The target was a DUF3037 domain-containing protein from Actinomycetes.

Target sequence (possibly a single domain): MSTHLSPSLGFDYALLQAVPRVDRGERINVGALLYCKQADFLAAEIHIDAARLRALDPEVDLTGVTDALEAIRAICAGDPKAGQAGAGTLRSRFGWLTAPRSAVVQTGPVHGGLTADPTAELARLMNRLVR

Starting antibody Fv, numbered sequentially along each chain: VH: QVQLQQSDAELVKPGASVKISCKASGYSFTSFAMHWVKQKPEQGLEWIGYIQPAYGQTKYNEKFKGKATLTADKSSSTAYMQLNSLTSEDSAVYFCKMSYLEYWGQGTTLTVSS VL: DIVMTQSQKFMSTSLGNRVSVTCKASQNVENYLAWFQQKPGQSPKTLIYSATNRQSGVPDRFTGSGSGTDFTLTINNVQSEDLAEYFCQQSDDTPYTFGGGTKLEIK

Backbone model:
Amino acid sequence: MSTHLSPSLGFDYALLQAVPRVDRGERINVGALLYCKQADFLAAEIHIDAARLRALDPEVDLTGVTDALEAIRAICAGDPKAGQAGAGTLRSRFGWLTAPRSAVVQTGPVHGGLTADPTAELARLMNRLVR
Amino acid sequence: QVQLQQSDAELVKPGASVKISCKASGYSFTSFAMHWVKQKPEQGLEWIGYIQPAYGQTKYNEKFKGKATLTADKSSSTAYMQLNSLTSEDSAVYFCKMSYLEYWGQGTTLTVSS
Amino acid sequence: DIVMTQSQKFMSTSLGNRVSVTCKASQNVENYLAWFQQKPGQSPKTLIYSATNRQSGVPDRFTGSGSGTDFTLTINNVQSEDLAEYFCQQSDDTPYTFGGGTKLEIK
């Protein structure tokens, strides 16, 4: 009876992964994407460790990886610069962002969870799984 | 304890603009969208739109595009709704409401009088 | 737009009775449905969120049921303070529309 906010708020997340060589399929986590329908929340956080990424592929296009990740953030925000991909509902934008694709930045599998605070949860996922 | 405290009632002339505030406390302001709702006397409730403070993302009911502009200030945990080009049809009580647990502000009465 | 229909605009009952307020969505909204109570001159108060979850501080004589398109708010053992208007709202897809309301009267 003490608090009004329940820890039972459902969310979905996916890791954002750099795949420098798509043909080799080696990947490193560079961010996380979190969707919480009931909070009307869709956000991504980004962290690139350039040294680790270059260890996988010395010729990786770091600017290209960075640009792809910022486009993902723009889609989360519904920024007009994101064009059609940023125009839909939060659910449709999350679906578009998590669709399988053969690209240098990809999303991992979608996972579900419960949280009391989507912003704090995204930060926790970044610290545990990305940084 | 979640609390949404709205600004005081407004009496304004047609053609003016007004900015209504909604100060949130007791929860993570950036985690939950803030919604705005219109209620005219003896009428139902109309959803105006929301702002998600994390990125300042907005979504509007098409009926209110151009009429309402939603903003938020993360440092003060305050959401704002600006209503433009006011007419008598804009006279109503306006509520803020958070996503999820659906706590409501106390309402701000707007009267547009010639 | 998703249309939310509350077919009963007025309902009358006596103290201690059980009443049910219904809300029908024009399409499947899963469990993204809330129920509000509003008394004259006051802001709405949330009774039920996510179709079935009772809000903190709401008496257990209020229950929400249903999913998809058909939703019910049940008030058991009606009390004098339950004299109010009751609204549903879907939060599945924007615009997040409200039902037209049901006024509960006690005879």

All structures and binding effects here are computed estimates that only experiments could confirm.

## Step 1: heavy-chain 31

With heavy-chain Ser31His in CDR-H1, binding was predicted to be poorer than for the starting design, the first template. The serine had hydrogen-bonded to target Asp117 and Thr119 and rested against Pro118. Histidine kept a bond to Asp117 and reached the Ala116 backbone, but lost the other two partners. Heavy-chain Ser28 and Thr30 also lost their hydrogen bonds to this stretch, suggesting that the ring displaced the loop. The template was kept.

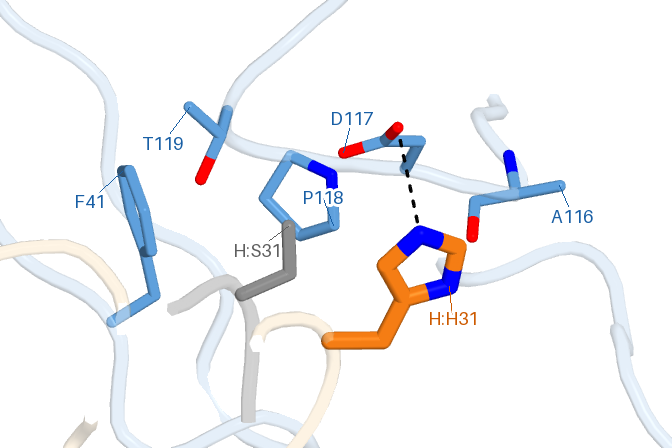
Heavy-chain Ser31His near target Ala116 to Thr119, with the old side chain gray, the new one orange and target residues blue. Throughout, dashed lines are the polar contacts of just the one model drawn; the text goes by what most predictions agree on, which may be fewer bonds.

## Step 2: heavy-chain 103

Heavy-chain Tyr103Phe appeared to have no effect on predicted binding. Neither ring made lasting contact with the target from this CDR-H3 position, so the hydroxyl probably had little to contribute. Tyrosine stayed.

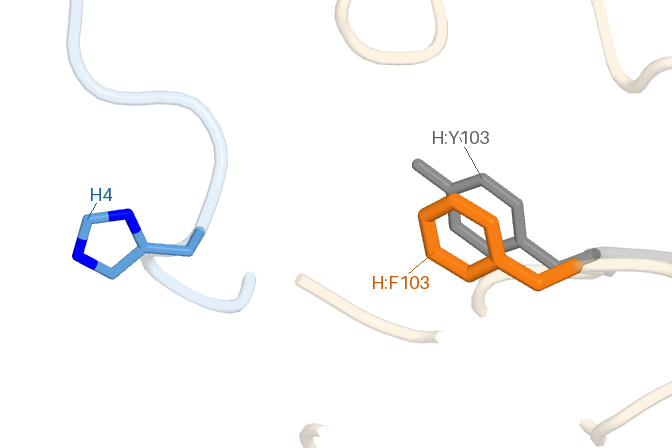
Heavy-chain Tyr103Phe, shown with target His4.

## Step 3: heavy-chain 31 and 55

The heavy-chain Ser31Leu/Tyr55Trp variant was expected to bind far more weakly than the template. It could not be placed reliably on the target. Leucine removed the hydroxyl that had bonded to target Asp117 and Thr119, while tryptophan enlarged a CDR-H2 residue that had lain against target Ala43 and bonded to the Ala44 backbone. Either could have crowded the interface, and both were discarded.

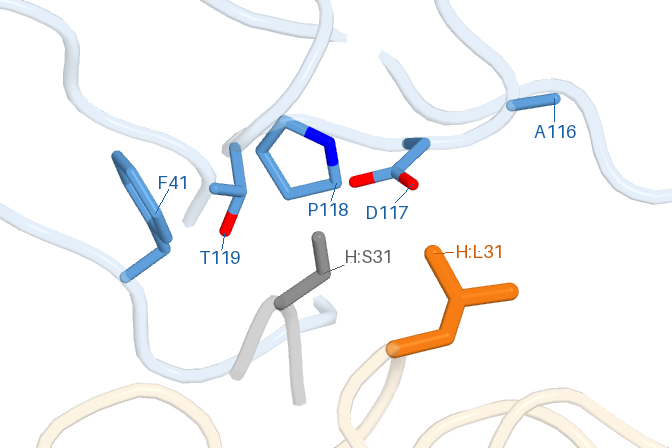
Heavy-chain Ser31Leu, shown with target Phe41 and Ala116 to Thr119.

## Step 4: heavy-chain 33 and 50

The heavy-chain Ala33Met/Tyr50Ser variant's computed affinity sank far below the template's. No dependable bound arrangement emerged. Both original residues had pressed against target Asp40, and heavy-chain Ala33 had shared a backbone hydrogen bond with target Ala39. Methionine may have been too long for such a close approach, or serine too short to replace the ring. The pair was dropped.

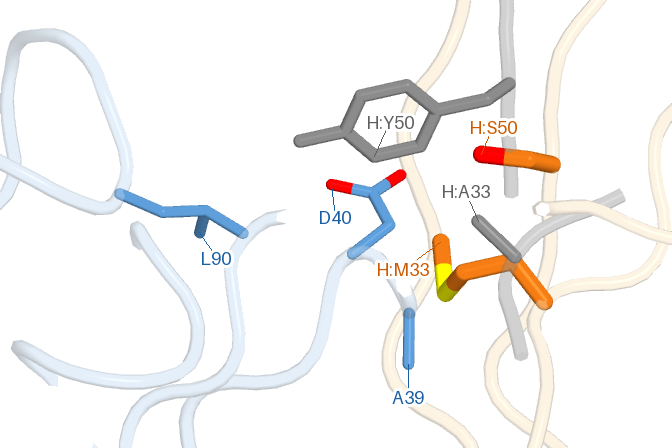
Heavy-chain Ala33Met/Tyr50Ser, shown with target Ala39, Asp40 and Leu90.

## Step 5: heavy-chain 31

When heavy-chain Ser31Gly was made, modelled binding was better. Glycine gave up the serine's side-chain bonds to target Asp117 and Thr119, but bonded to Thr119 through its own backbone. Next door, heavy-chain Phe32 gained contact with target Pro118. Removing the side chain may have let the loop settle more snugly, offsetting the lost bonds. This variant became the template.

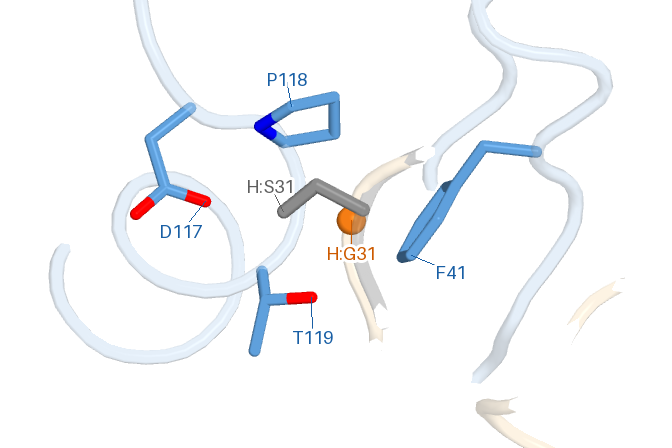
Heavy-chain Ser31Gly beside target Asp117, Pro118 and Thr119.

## Step 6: heavy-chain 28

Heavy-chain Ser28Tyr appeared to impair predicted binding. The CDR-H1 serine's hydrogen bond to target Asp117 gave way to ring contacts with Ser6, Ala116 and Asp117, and heavy-chain Tyr100 lost its bond to the target Ser8 backbone. Despite new polar contacts elsewhere, a carboxylate seemed better served by a short hydroxyl than by aromatic bulk. Serine was retained.

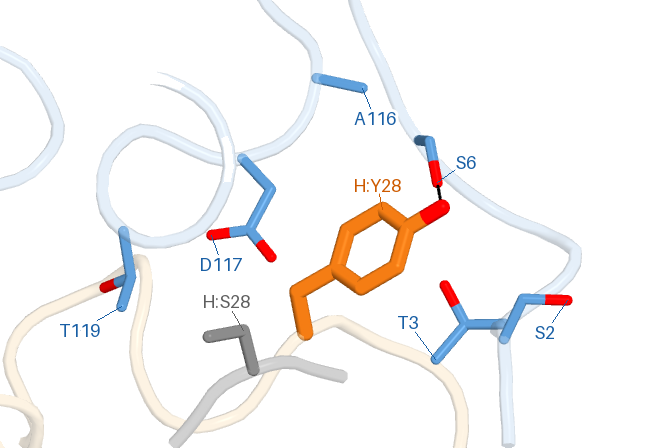
Heavy-chain Ser28Tyr, shown with target residues including Ser6, Ala116 and Asp117.

## Step 7: heavy-chain 100

One would expect the heavy-chain Tyr100Phe variant to bind about as tightly as the template. The CDR-H3 ring still lay against target Pro7, Leu9 and Gln38. The hydrogen bond to the target Ser8 backbone became simple packing, and a backbone bond to Gln38 formed. The ring probably mattered more than its hydroxyl. The template did not change.

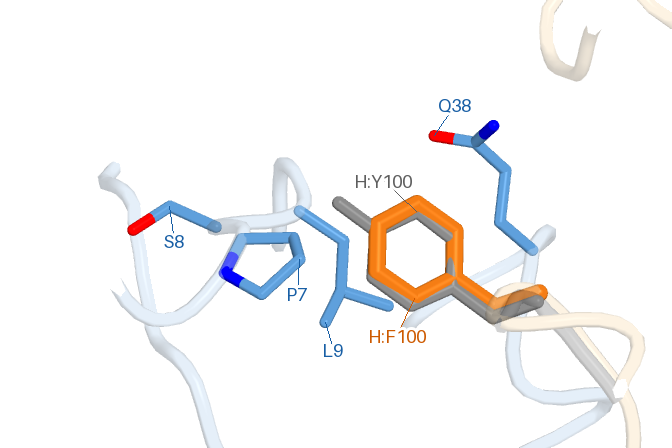
Heavy-chain Tyr100Phe among target Pro7, Ser8, Leu9 and Gln38.

## Step 8: heavy-chain 26 and 32

The heavy-chain Gly26Trp/Phe32Leu variant's predicted affinity stayed level with the template's. Tryptophan reached target Thr3 from a CDR-H1 position that had made no steady contact. Leucine kept the phenylalanine's contact with target Ala39 but not those with Leu9 and Pro118. Heavy-chain Thr30 and Gly31 lost their bonds to target Thr119, while heavy-chain Gln52 gained bonds to the target backbone. Gains and losses may have cancelled, and neither replacement was kept.

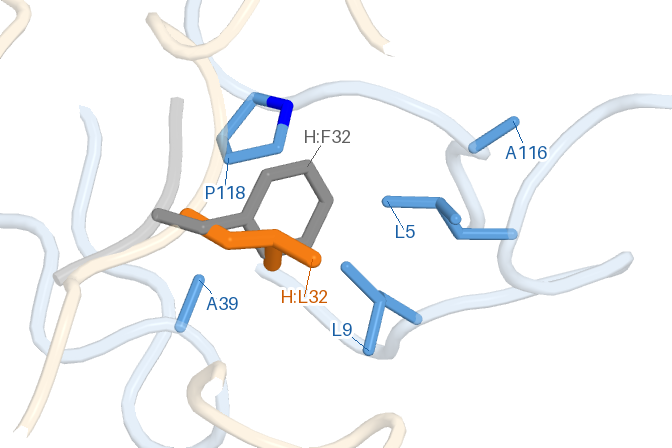
Heavy-chain Phe32Leu, shown with target residues including Leu9, Ala39 and Pro118.

## Step 9: heavy-chain 33 and 35

With heavy-chain Ala33Ser/His35Arg, binding was predicted to be better. In CDR-H1, serine preserved the backbone bond to target Ala39 and added a hydrogen bond to Asp40. Arginine turned the histidine's hydrogen bond to target Asp40 into a salt bridge and also reached the Gln38 backbone, although heavy-chain Ser99 let go of Asp40. A hydroxyl and a positive charge both suit a carboxylate, but their separate contributions were unknown. Both entered the template.

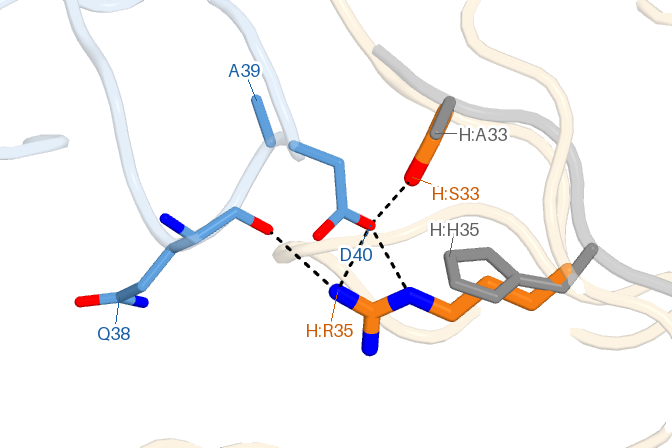
Heavy-chain Ala33Ser/His35Arg beside target Gln38, Ala39 and Asp40.

## Step 10: heavy-chain 33

Heavy-chain Ser33Tyr appeared to impair modelled binding severely. No trustworthy complex was obtained. Serine had sat close enough to bond backbone to backbone with target Ala39 while engaging Asp40, which probably left no room for a ring. That reading also fitted the earlier methionine-containing pair. Serine remained.

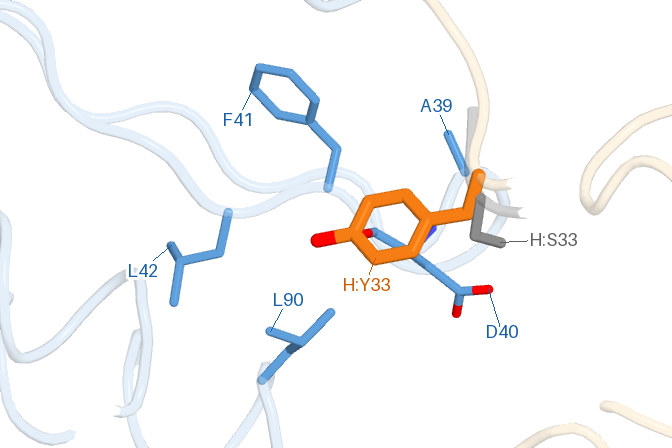
Heavy-chain Ser33Tyr, shown with target Ala39 to Leu42 and Leu90.

## Step 11: heavy-chain 55

The heavy-chain Tyr55Phe variant was expected to bind about as tightly as the template. Tyrosine had touched target Ala43, Cys76 and Ala77 and bonded to the Ala44 backbone, whereas phenylalanine lay against Phe41 and Ala43. The hydroxyl's bond seemed dispensable, or was offset by the new packing. The replacement was not adopted.

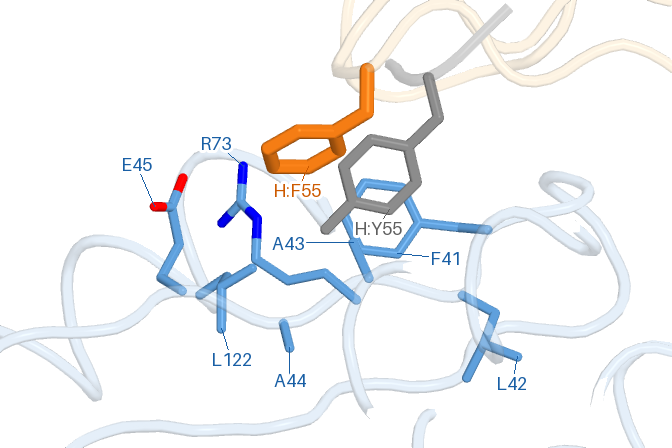
Heavy-chain Tyr55Phe, shown with target residues including Phe41, Ala43 and Ala44.

## Step 12: heavy-chain 50 and light-chain 32

For heavy-chain Tyr50Asn/light-chain Tyr32Asp, computed affinity fell below the template's. Asparagine only grazed target Asp40, against which the tyrosine had rested. In CDR-L1, aspartate exchanged ring packing on target Lys37 and Gln38 for a salt bridge to Lys37. Heavy-chain Gly31 and Phe32 also lost their contacts with target Thr119 and Pro118, respectively. The new charge pair apparently could not make up for these losses, though neither replacement could be singled out. Both tyrosines stayed.

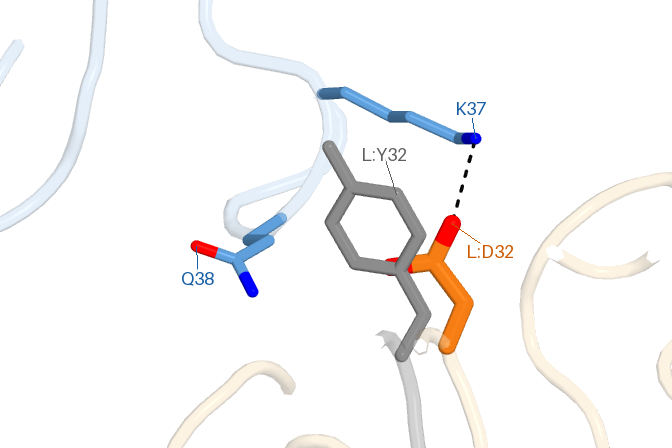
Light-chain Tyr32Asp beside target Lys37 and Gln38.

## Step 13: heavy-chain 55

When heavy-chain Tyr55Asn was made, predicted binding was better. Asparagine gave up contacts with target Ala43, Ala44 and Cys76, kept Ala77 and hydrogen-bonded to the Leu42 backbone. Its CDR-H2 neighbours gained too: heavy-chain Gln52 bonded to the target Asp40 backbone, heavy-chain Ala54 met target Phe41, and heavy-chain Gln57 met target Leu90. A compact amide may have let the loop approach this strand more closely than an aromatic ring allowed. This variant became the template.

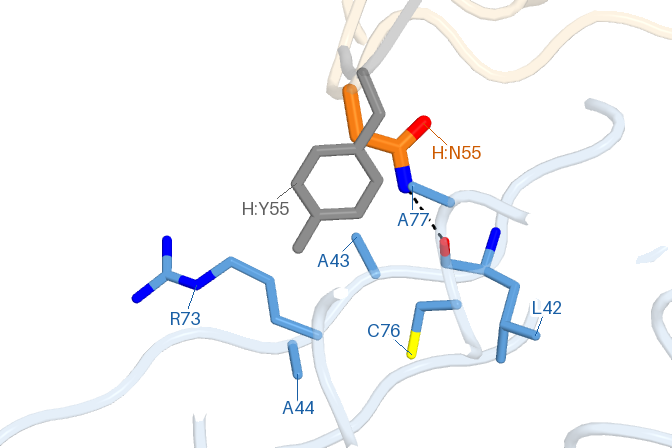
Heavy-chain Tyr55Asn, shown with target residues including Leu42, Ala43, Cys76 and Ala77.

## Step 14: heavy-chain 100

Heavy-chain Tyr100Phe, repeated on the newer template, again appeared to leave predicted binding unchanged. Both rings touched target Pro7, Leu9 and Gln38, and phenylalanine added Ser8. Here the tyrosine had no hydrogen bond to lose, supporting a role based mainly on packing. Tyrosine was kept.

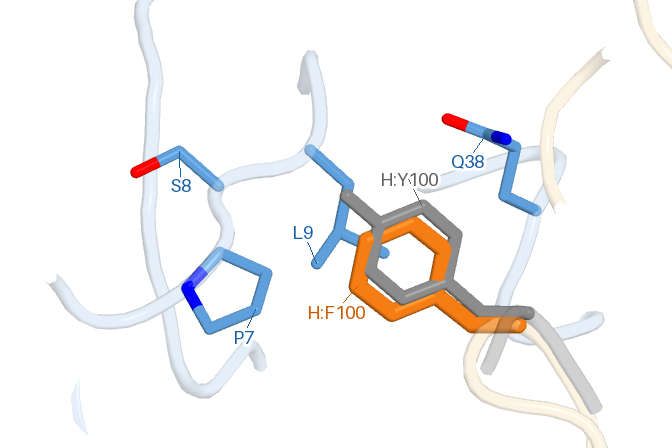
Heavy-chain Tyr100Phe, shown with target Pro7, Ser8, Leu9 and Gln38.

## Step 15: heavy-chain 31

One would expect the heavy-chain Gly31Ser variant to bind about as tightly as the template. Serine restored its bonds to target Asp117 and Thr119 and its contact with Pro118. In exchange, heavy-chain Thr30 lost its backbone bond to target Thr119, and heavy-chain Phe32 left target Pro118. Glycine's earlier advantage thus seemed to depend on the surrounding sequence, for reasons the contacts did not reveal. Glycine stayed.

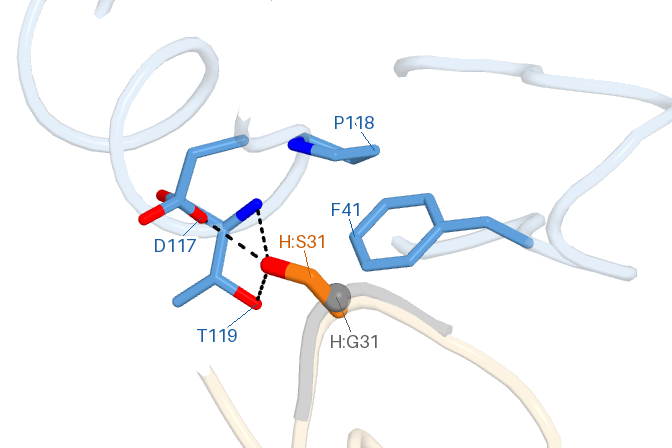
Heavy-chain Gly31Ser beside target Asp117, Pro118 and Thr119.

## Step 16: heavy-chain 31

The heavy-chain Gly31Lys variant's predicted affinity sank far below the template's. Lysine formed no salt bridge with nearby target Asp117, instead touching Ala116 and bonding to its backbone. Glycine's bond to target Thr119 disappeared, as did the hydrogen bonds from heavy-chain Ser28 and Thr30. As with histidine, a large side chain probably pushed the loop out of position. The replacement was discarded.

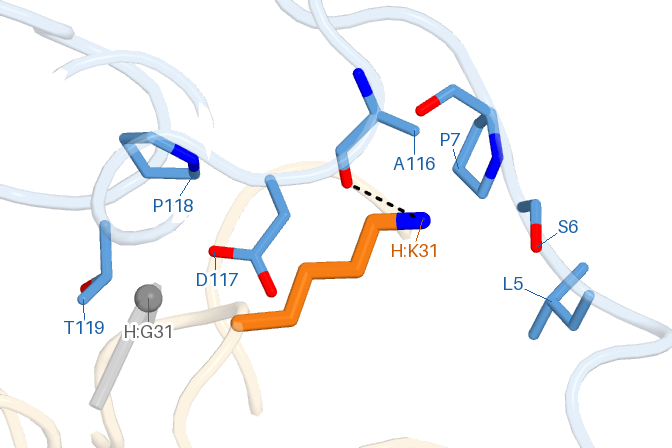
Heavy-chain Gly31Lys, shown with target residues including Ala116, Asp117 and Thr119.

## What the predictions favor

The best design was the template from step 13, carrying heavy-chain Ser31Gly/Ala33Ser/His35Arg/Tyr55Asn. It was predicted to bind far better than the starting design, with a confidently modelled interface.

Final sequence: VH: QVQLQQSDAELVKPGASVKISCKASGYSFTGFSMRWVKQKPEQGLEWIGYIQPANGQTKYNEKFKGKATLTADKSSSTAYMQLNSLTSEDSAVYFCKMSYLEYWGQGTTLTVSS VL: DIVMTQSQKFMSTSLGNRVSVTCKASQNVENYLAWFQQKPGQSPKTLIYSATNRQSGVPDRFTGSGSGTDFTLTINNVQSEDLAEYFCQQSDDTPYTFGGGTKLEIK

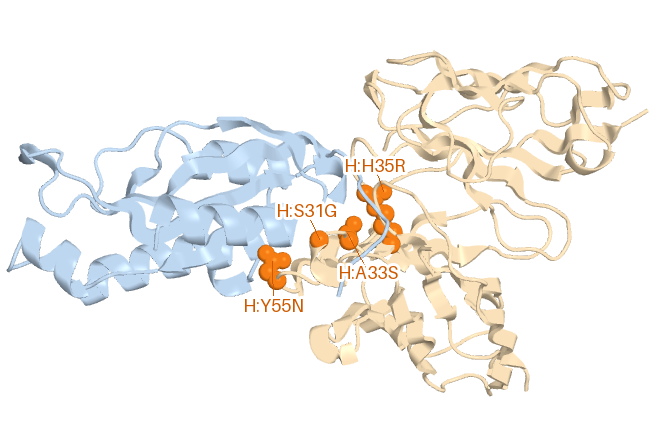
The final complex, with the target pale blue, the binder pale orange and side chains that differ from the start as orange spheres.

The predictions favored surrounding target Asp40 with a small hydroxyl at heavy-chain 33 and arginine at heavy-chain 35, tested only together, alongside heavy-chain Tyr50 and light-chain Tyr96. Light-chain Tyr32 covered target Lys37 and Gln38, and light-chain Asp92 paired with the lysine.

Target Asp117 to Thr119 suited small residues: serine at heavy-chain 28, threonine at 30, and glycine or serine at 31. Along target Asp40 to Leu42, amides at heavy-chain 52 and 55 bonded to the backbone, with asparagine preferred over a ring at 55. Against target Pro7, Leu9 and Gln38, either tyrosine or phenylalanine served at heavy-chain 100.

The predictions argued against bulky side chains at heavy-chain 28, 31 and 33, and against shrinking heavy-chain Tyr50 and light-chain Tyr32 together.